Mutating a minibinder against a MalT-like TPR domain protein

The target is the MalT-like TPR region domain-containing protein from Rhizobium sp. Root1220.

Target sequence: MLEDLKSIGQVTEALDVVERTVRNIELKGDVLYMPELLRVNGDLLLTNSAHHEEAEERFLQSIDMSRVQGALGWQIRAANDLAELMVANRRFDDARNLLQPLFNQFAEGAETAELKRARLLLTS

Starting binder sequence: SMIRQVAKKIARILKMNGSEEYKKELVFIVAQLSKRNQRRVAESLQREFPNDPDAQEVAASILAAL

Predicted structure:
């Protein structure tokens, strides 16, 4: 019973990820989406296992690929995920050093959801 | 079935981009499933997409990791 529900939940998560991937490649092109897929797979690791180091690797790859692509919105989104993981592990200076330079690249007064999250993480 | 839907979406992604980066991350997604369901996805890829070399490569990678 419980294992059957866990197994169904895992398949549902996998289906959601591959469906999102299809939609984004069709809308945005394959090269532009890989950073977001890496971020999503990092989150999947955290949800399904205690592999924090492997999740961090995926978040870092996502951040770097977003930077190379000039995709600042995806870059800050992935950085927020990594910073949250760092904060959860009491690595507060690492989170600040990661987020502050990215946050500073946005125009004064910008209020996207990603920037609001970054601001909260920077003040925690 | 959801297993068959996962396999179909993997194959569709690979038709749009069969790069090694996508293959690696798709294998990783399947690896989060139970071993039984990992096998079921791989078998669905083999059965449903017999003439798609990228789908066959991903199926082989899934099975090799079991």
């Amino acid at each position: 019973m419980l294992e059957d529900l866990k197994s169904i939940g895992q398949v549902t998560e996998a289906l959601d990820v591959v469906e999102r991937t299809v939609r984004n490649i069709e809308l945005k092109g394959d090269v532009l989406y890989m950073p977001e897929l890496l971020r999503v797979n990092g989150d999947l690791l955290l949800t399904n296992s205690a592999h924090h180091e492997e999740a961090e690797e995926r978040f870092l790859q996502s951040i770097d690929m977003s930077r190379v692509q000039g995709a600042l919105g995806w870059q800050i989104r992935a950085a927020n995920d990594l910073a949250e993981l760092m904060v959860a592990n009491r690595r507060f200076d690492d989170a600040r050093n990661l987020l502050q330079p990215l946050f500073n690249q946005f125009a004064e007064g910008a209020e996207t959801a990603e920037l609001k999250r970054a601001r909260l993480l920077l003040t925690s | 079935s959801m297993i068959r839907q996962v396999a179909k979406k993997i194959a569709r992604i690979l038709k749009m981009n069969g790069s090694e980066e996508y293959k690696k991350e798709l294998v990783f997604i399947v690896a989060q499933l139970s071993k039984r369901n990992q096998r079921r996805v791989a078998e669905s890829l083999q059965r449903e997409f017999p003439n798609d070399p990228d789908a066959q490569e991903v199926a082989a990678s899934i099975l090799a990791a079991l």

All structures here are computational predictions, and the outcomes come from scoring their binding interfaces rather than from measurement.

1. What happens when phenylalanine 28, in the binder's second helix, is mutated to isoleucine? The mutant is superior by the score and becomes the template, the design on which further mutations are made. Both side chains lie against the target's Asn41, Leu45 and Arg58, so a compact aliphatic group may simply fit better than a ring. The binder's Gln32 also reaches target Asn48, while its Lys24 comes near the like charge of Arg58.

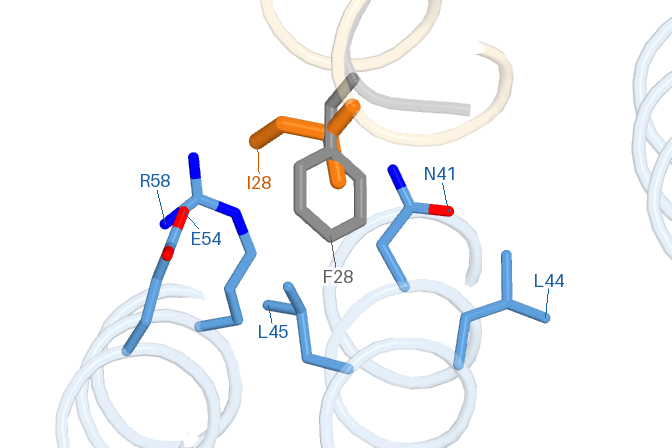
Phenylalanine 28 to isoleucine beside target Asn41, Leu45 and Arg58, with the old side chain gray, the new one orange and target residues blue. Each close-up shows one of several predicted models, with close polar atoms joined by dashes; only those that persist from model to model count as bonds in the text.

2. What about glutamate 21 to phenylalanine together with leucine 26 to isoleucine, in the same helix? By the score this mutant is far superior, and both mutations enter the template. Glu21 only grazed the target's Met34, whereas Phe21 covers Met34 and Leu38, greasy residues that plausibly prefer a ring to a charge. Leu26 brushed target Val18, and Ile26 has no lasting contact. The contacts point to Phe21, but the pair leaves the credit unsettled.

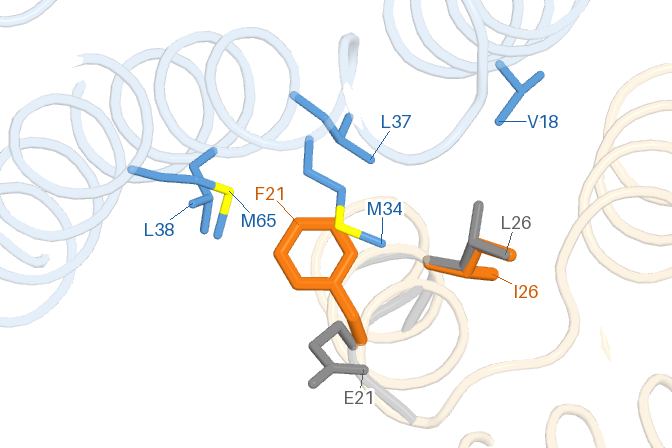
Glutamate 21 to phenylalanine and leucine 26 to isoleucine, with target Val18, Met34 and Leu38.

3. How does tyrosine 22 to isoleucine fare? It is far inferior by the score, so the template stays. Tyr22 rests on the target's Ile25, Asp30, Met34 and Leu37 and hydrogen-bonds to the backbone of Asp30. Isoleucine, shorter and unable to make that side-chain bond, meets Val18 and Val22 instead, and the binder shifts. The tyrosine seems to act as an anchor.

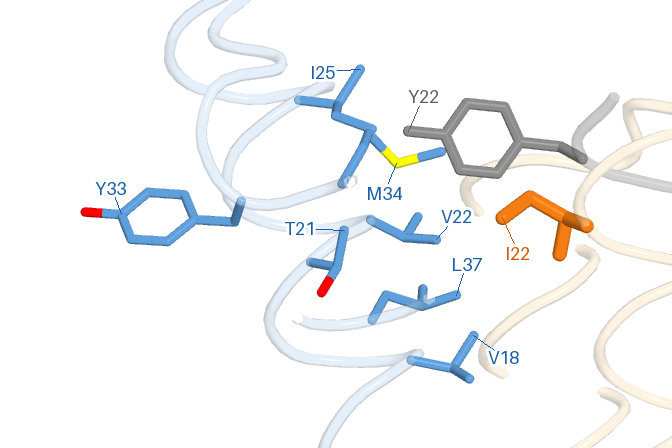
Tyrosine 22 to isoleucine among target Val18, Val22, Ile25, Met34 and Leu37.

4. In the first helix, what follows from isoleucine 3 to phenylalanine with valine 6 to alanine? The score rates the pair far inferior. Ile3 sat on the target's Val11 and Val6 on Leu15. Now the binder moves, Phe3 lands on Ile8, and Ala6 only skims Ile8, Thr12 and Leu15. Either added bulk or lost bulk could have upset the hydrophobic fit.

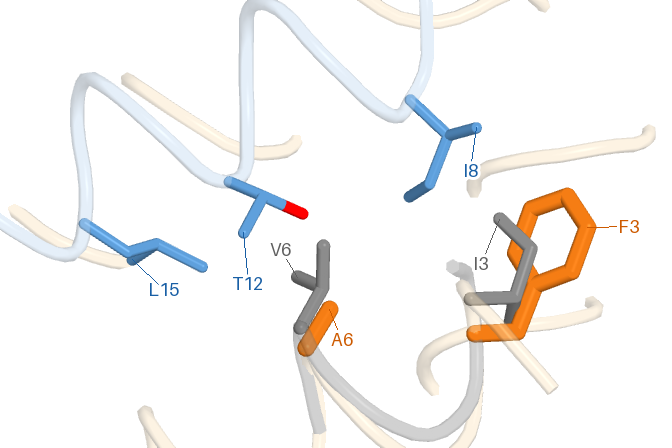
Isoleucine 3 to phenylalanine and valine 6 to alanine near target Ile8, Thr12 and Leu15, with the old binder laid onto the new pose.

5. And methionine 2 to histidine, at the start of that helix? This mutant is far inferior by the score. Met2 lies on the target's Val11, while His2 lies on Leu15, and a polar ring probably suits this nonpolar surface less well. Further away, the binder's Asn17 stops packing against target Asp30, and its Gln32 loses a hydrogen bond to Ser49.

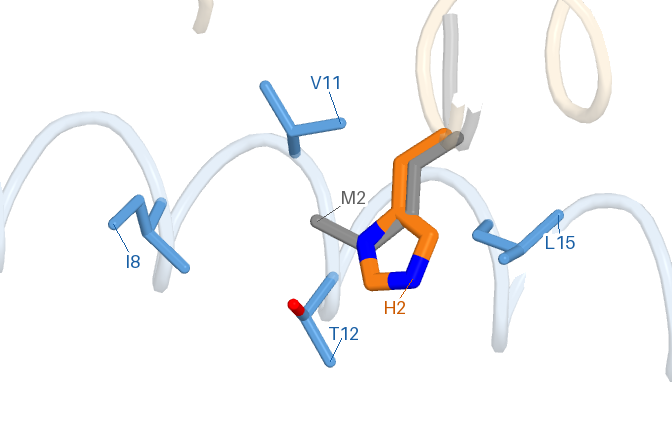
Methionine 2 to histidine, with target Val11 and Leu15.

6. Suppose we combine phenylalanine 21 to isoleucine with asparagine 37 to histidine, in the third helix? The result is far inferior by the score. Ile21 keeps the target's Met34 but no longer reaches Leu38. His37 touches target Ser7 and Val11 but lacks the hydrogen bond that Asn37 made to Ser7. Either loss could be responsible.

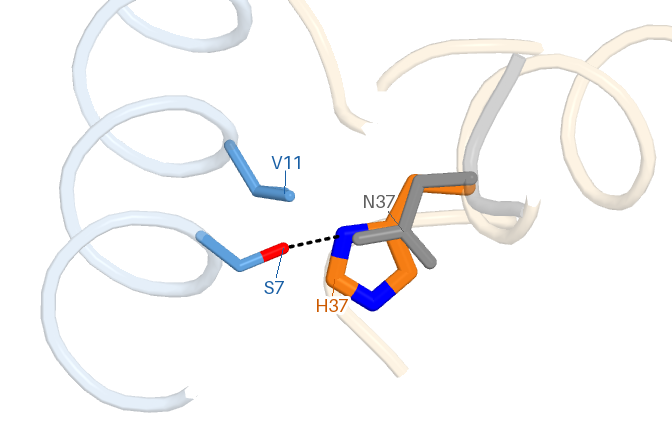
Asparagine 37 to histidine beside target Ser7 and Val11.

7. What does tyrosine 22 to histidine do? By the score it is far inferior, and no reliable binding pose is predicted. Histidine is aromatic and can form hydrogen bonds, but it may be too short to span the target's Ile25, Met34 and Leu37 and reach the Asp30 backbone. As with isoleucine, a smaller residue does not stand in for tyrosine.

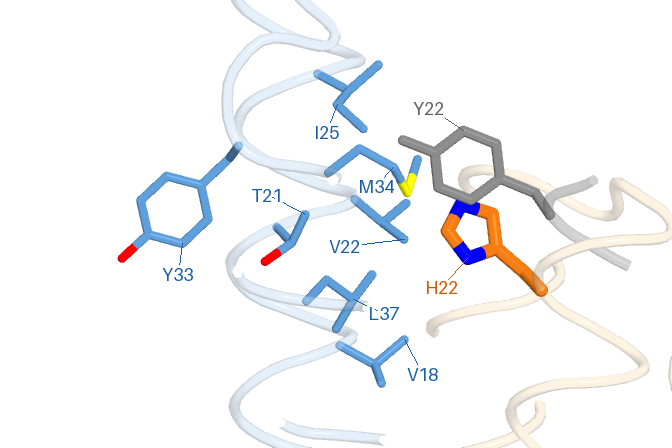
Tyrosine 22 to histidine, with target Ile25, Met34 and Leu37.

8. What comes of serine 19 to glycine, in the loop before the second helix, plus isoleucine 28 to threonine? The mutant is far inferior by the score and has no dependable pose. Ser19 scarcely met the target's Met34, while Ile28 lay against Asn41, Leu45 and Arg58. Glycine could loosen the loop, and threonine could bring an unwelcome hydroxyl near Leu45, but these effects cannot be separated.

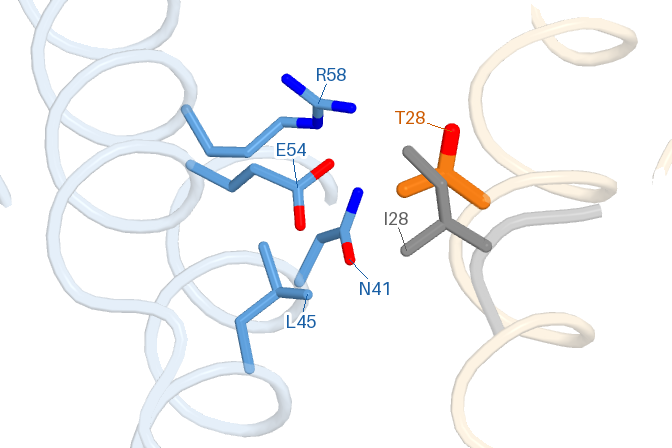
Isoleucine 28 to threonine near target Asn41, Leu45 and Arg58.

9. How about glutamate 25 to methionine along with isoleucine 28 to phenylalanine? The score finds this far inferior, and the placement becomes uncertain. Glu25 touches the target's Leu37, hydrogen-bonds to Asn41 and forms a salt bridge with Arg58, which neutral methionine cannot do. Phe28 also undoes an earlier gain, so both mutations may contribute.

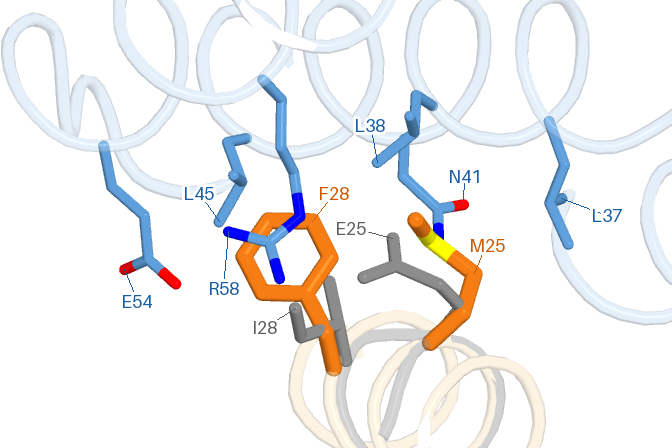
Glutamate 25 to methionine and isoleucine 28 to phenylalanine near target Leu37, Asn41, Leu45 and Arg58, with the mutant laid onto the template's pose.

10. Where does phenylalanine 21 to histidine leave us? With a mutant far inferior by the score. Phe21 covered the target's Met34 and Leu38, but His21 only brushes Met34 and Leu37. The binder shifts, and its Met2 and Ile3 leave target Val11 for Ile8. This isolated change suggests that position 21 needs a large nonpolar surface, which a polar ring does not supply.

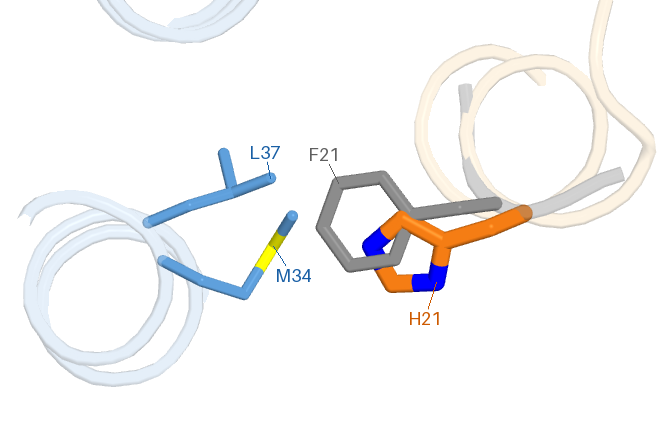
Phenylalanine 21 to histidine beside target Met34 and Leu37, with the old binder laid onto the new pose.

11. Back in the loop, what is the effect of serine 19 to methionine? It is far inferior by the score, with no trustworthy pose. Ser19's faint contact with the target's Met34 does not explain this. Since the mutant containing Gly19 also lost its pose, serine may help shape the binder's own loop.

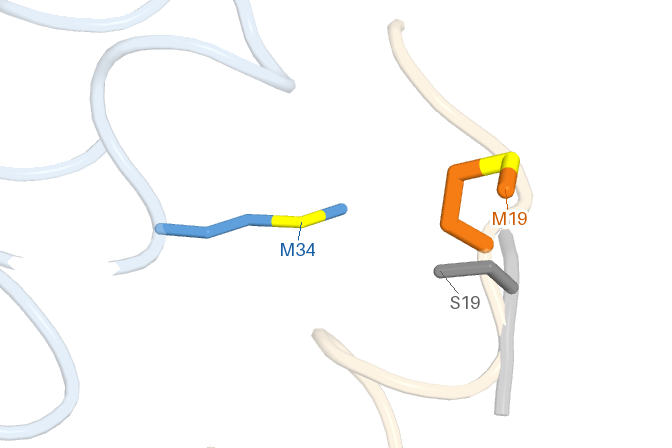
Serine 19 to methionine near target Met34, with the mutant laid onto the template's pose.

12. What if we try isoleucine 28 to valine? The mutant is about level by the score, and the template keeps isoleucine. Valine, one carbon shorter, holds on to the target's Asn41 and Leu45 but lets go of Arg58. That last contact appears dispensable for a small, branched, nonpolar residue here.

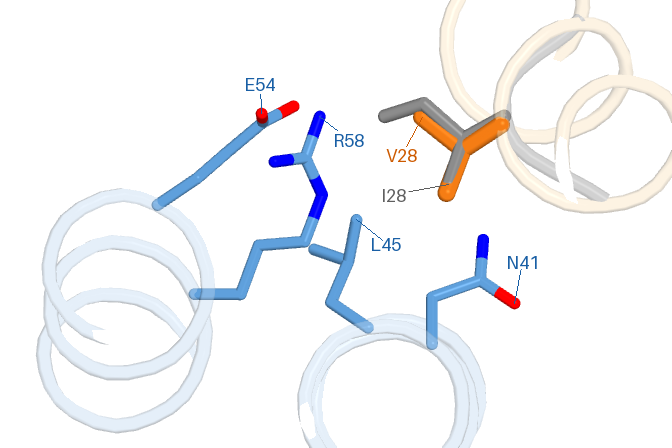
Isoleucine 28 to valine, with target Asn41, Leu45 and Arg58.

13. In the first helix, how does arginine 12 to methionine turn out? Far inferior by the score, and without a credible pose. Arg12 lies along the target's Val22 and forms a salt bridge with Glu26. Methionine offers a long chain but no charge, which suggests that the salt bridge matters.

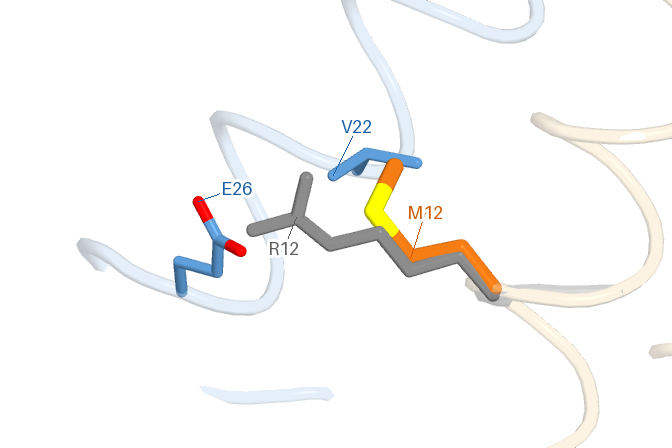
Arginine 12 to methionine near target Val22 and Glu26, with the mutant laid onto the template's pose.

14. What about lysine 9 to arginine? By the score, the mutant is far inferior. Lys9 stretches across the target's Val18, Glu19 and Val22. Arg9 instead touches Leu15 and makes salt bridges with Asp16 and Glu19, while the binder's Gln32 loses a backbone hydrogen bond with target Gln10. The new charge pairs apparently do not repay the lost packing.

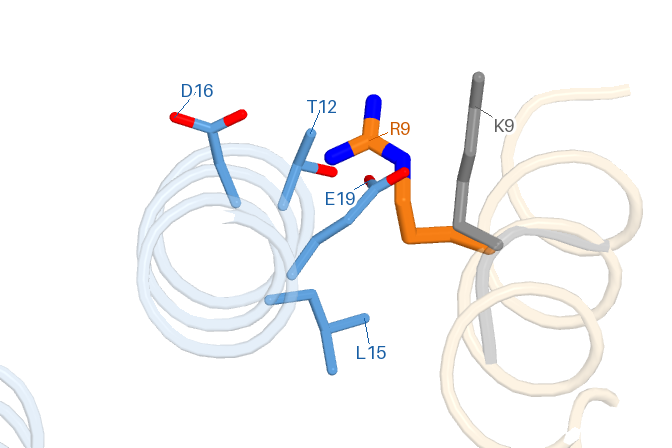
Lysine 9 to arginine among target Leu15, Asp16 and Glu19, with the old binder laid onto the new pose.

15. What does glutamate 25 to leucine do on its own? It is far inferior by the score. Leucine touches the target's Val18, Leu37 and Asn41, but the hydrogen bonds to Asn41 and the salt bridge to Arg58 are gone. The binder shifts, and its Met2 and Ile3 slip off target Val11. Those polar links probably help hold the helices in register.

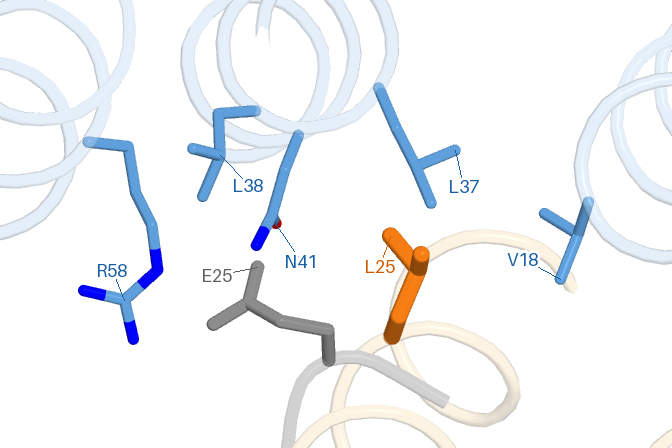
Glutamate 25 to leucine, with target Val18, Leu37, Asn41 and Arg58.

16. And arginine 12 to tryptophan combined with glutamate 25 to threonine? The score places this mutant far inferior to the template. Trp12 abandons the target's Val22 and Glu26 to lean on and hydrogen-bond with Glu19. Thr25 only grazes target Val18, Leu37 and Asn41, and the binder moves. Both salt bridges vanish, so neither mutation can take sole blame.

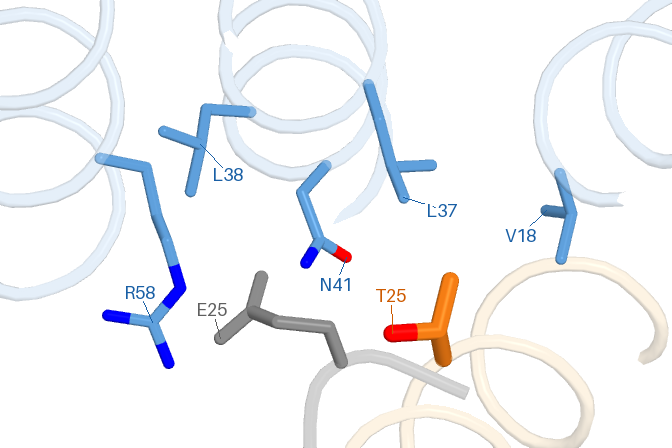
Glutamate 25 to threonine near target Val18, Leu37, Asn41 and Arg58.

The best design is mutant 2, carrying phenylalanine 28 to isoleucine, glutamate 21 to phenylalanine and leucine 26 to isoleucine. It is far superior to the start by the score, and its interface is predicted with confidence.

Final binder sequence: SMIRQVAKKIARILKMNGSEFYKKEIVIIVAQLSKRNQRRVAESLQREFPNDPDAQEVAASILAAL

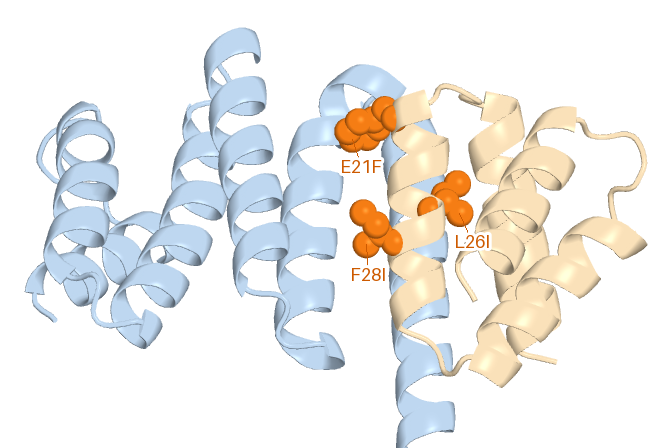
The final complex, with the target pale blue, the binder pale orange and the side chains that differ from the start as orange spheres.

So what does this target want? The predictions favor two helices laid over its nonpolar surface and held by a few polar links. On the binder's second helix, they favor phenylalanine at 21 over the target's Met34 and Leu38, and tyrosine at 22 reaching the Asp30 backbone. Position 25 suits a glutamate facing target Asn41 and Arg58, and position 28 an isoleucine or valine against Leu45.

On the first helix, they favor methionine at 2 on the target's Val11, lysine at 9 across Val18 and Val22, and arginine at 12 paired with Glu26. Ser19 is best kept in the loop. The case for the binder's Ile3, Val6, Ile26 and Asn37 is less certain, since each was changed only alongside another residue.

The predictions argue against shrinking the aromatic residues at 21 and 22, placing histidine on the nonpolar patches, removing the charge at 12 or 25, and trading Lys9's packing for extra salt bridges.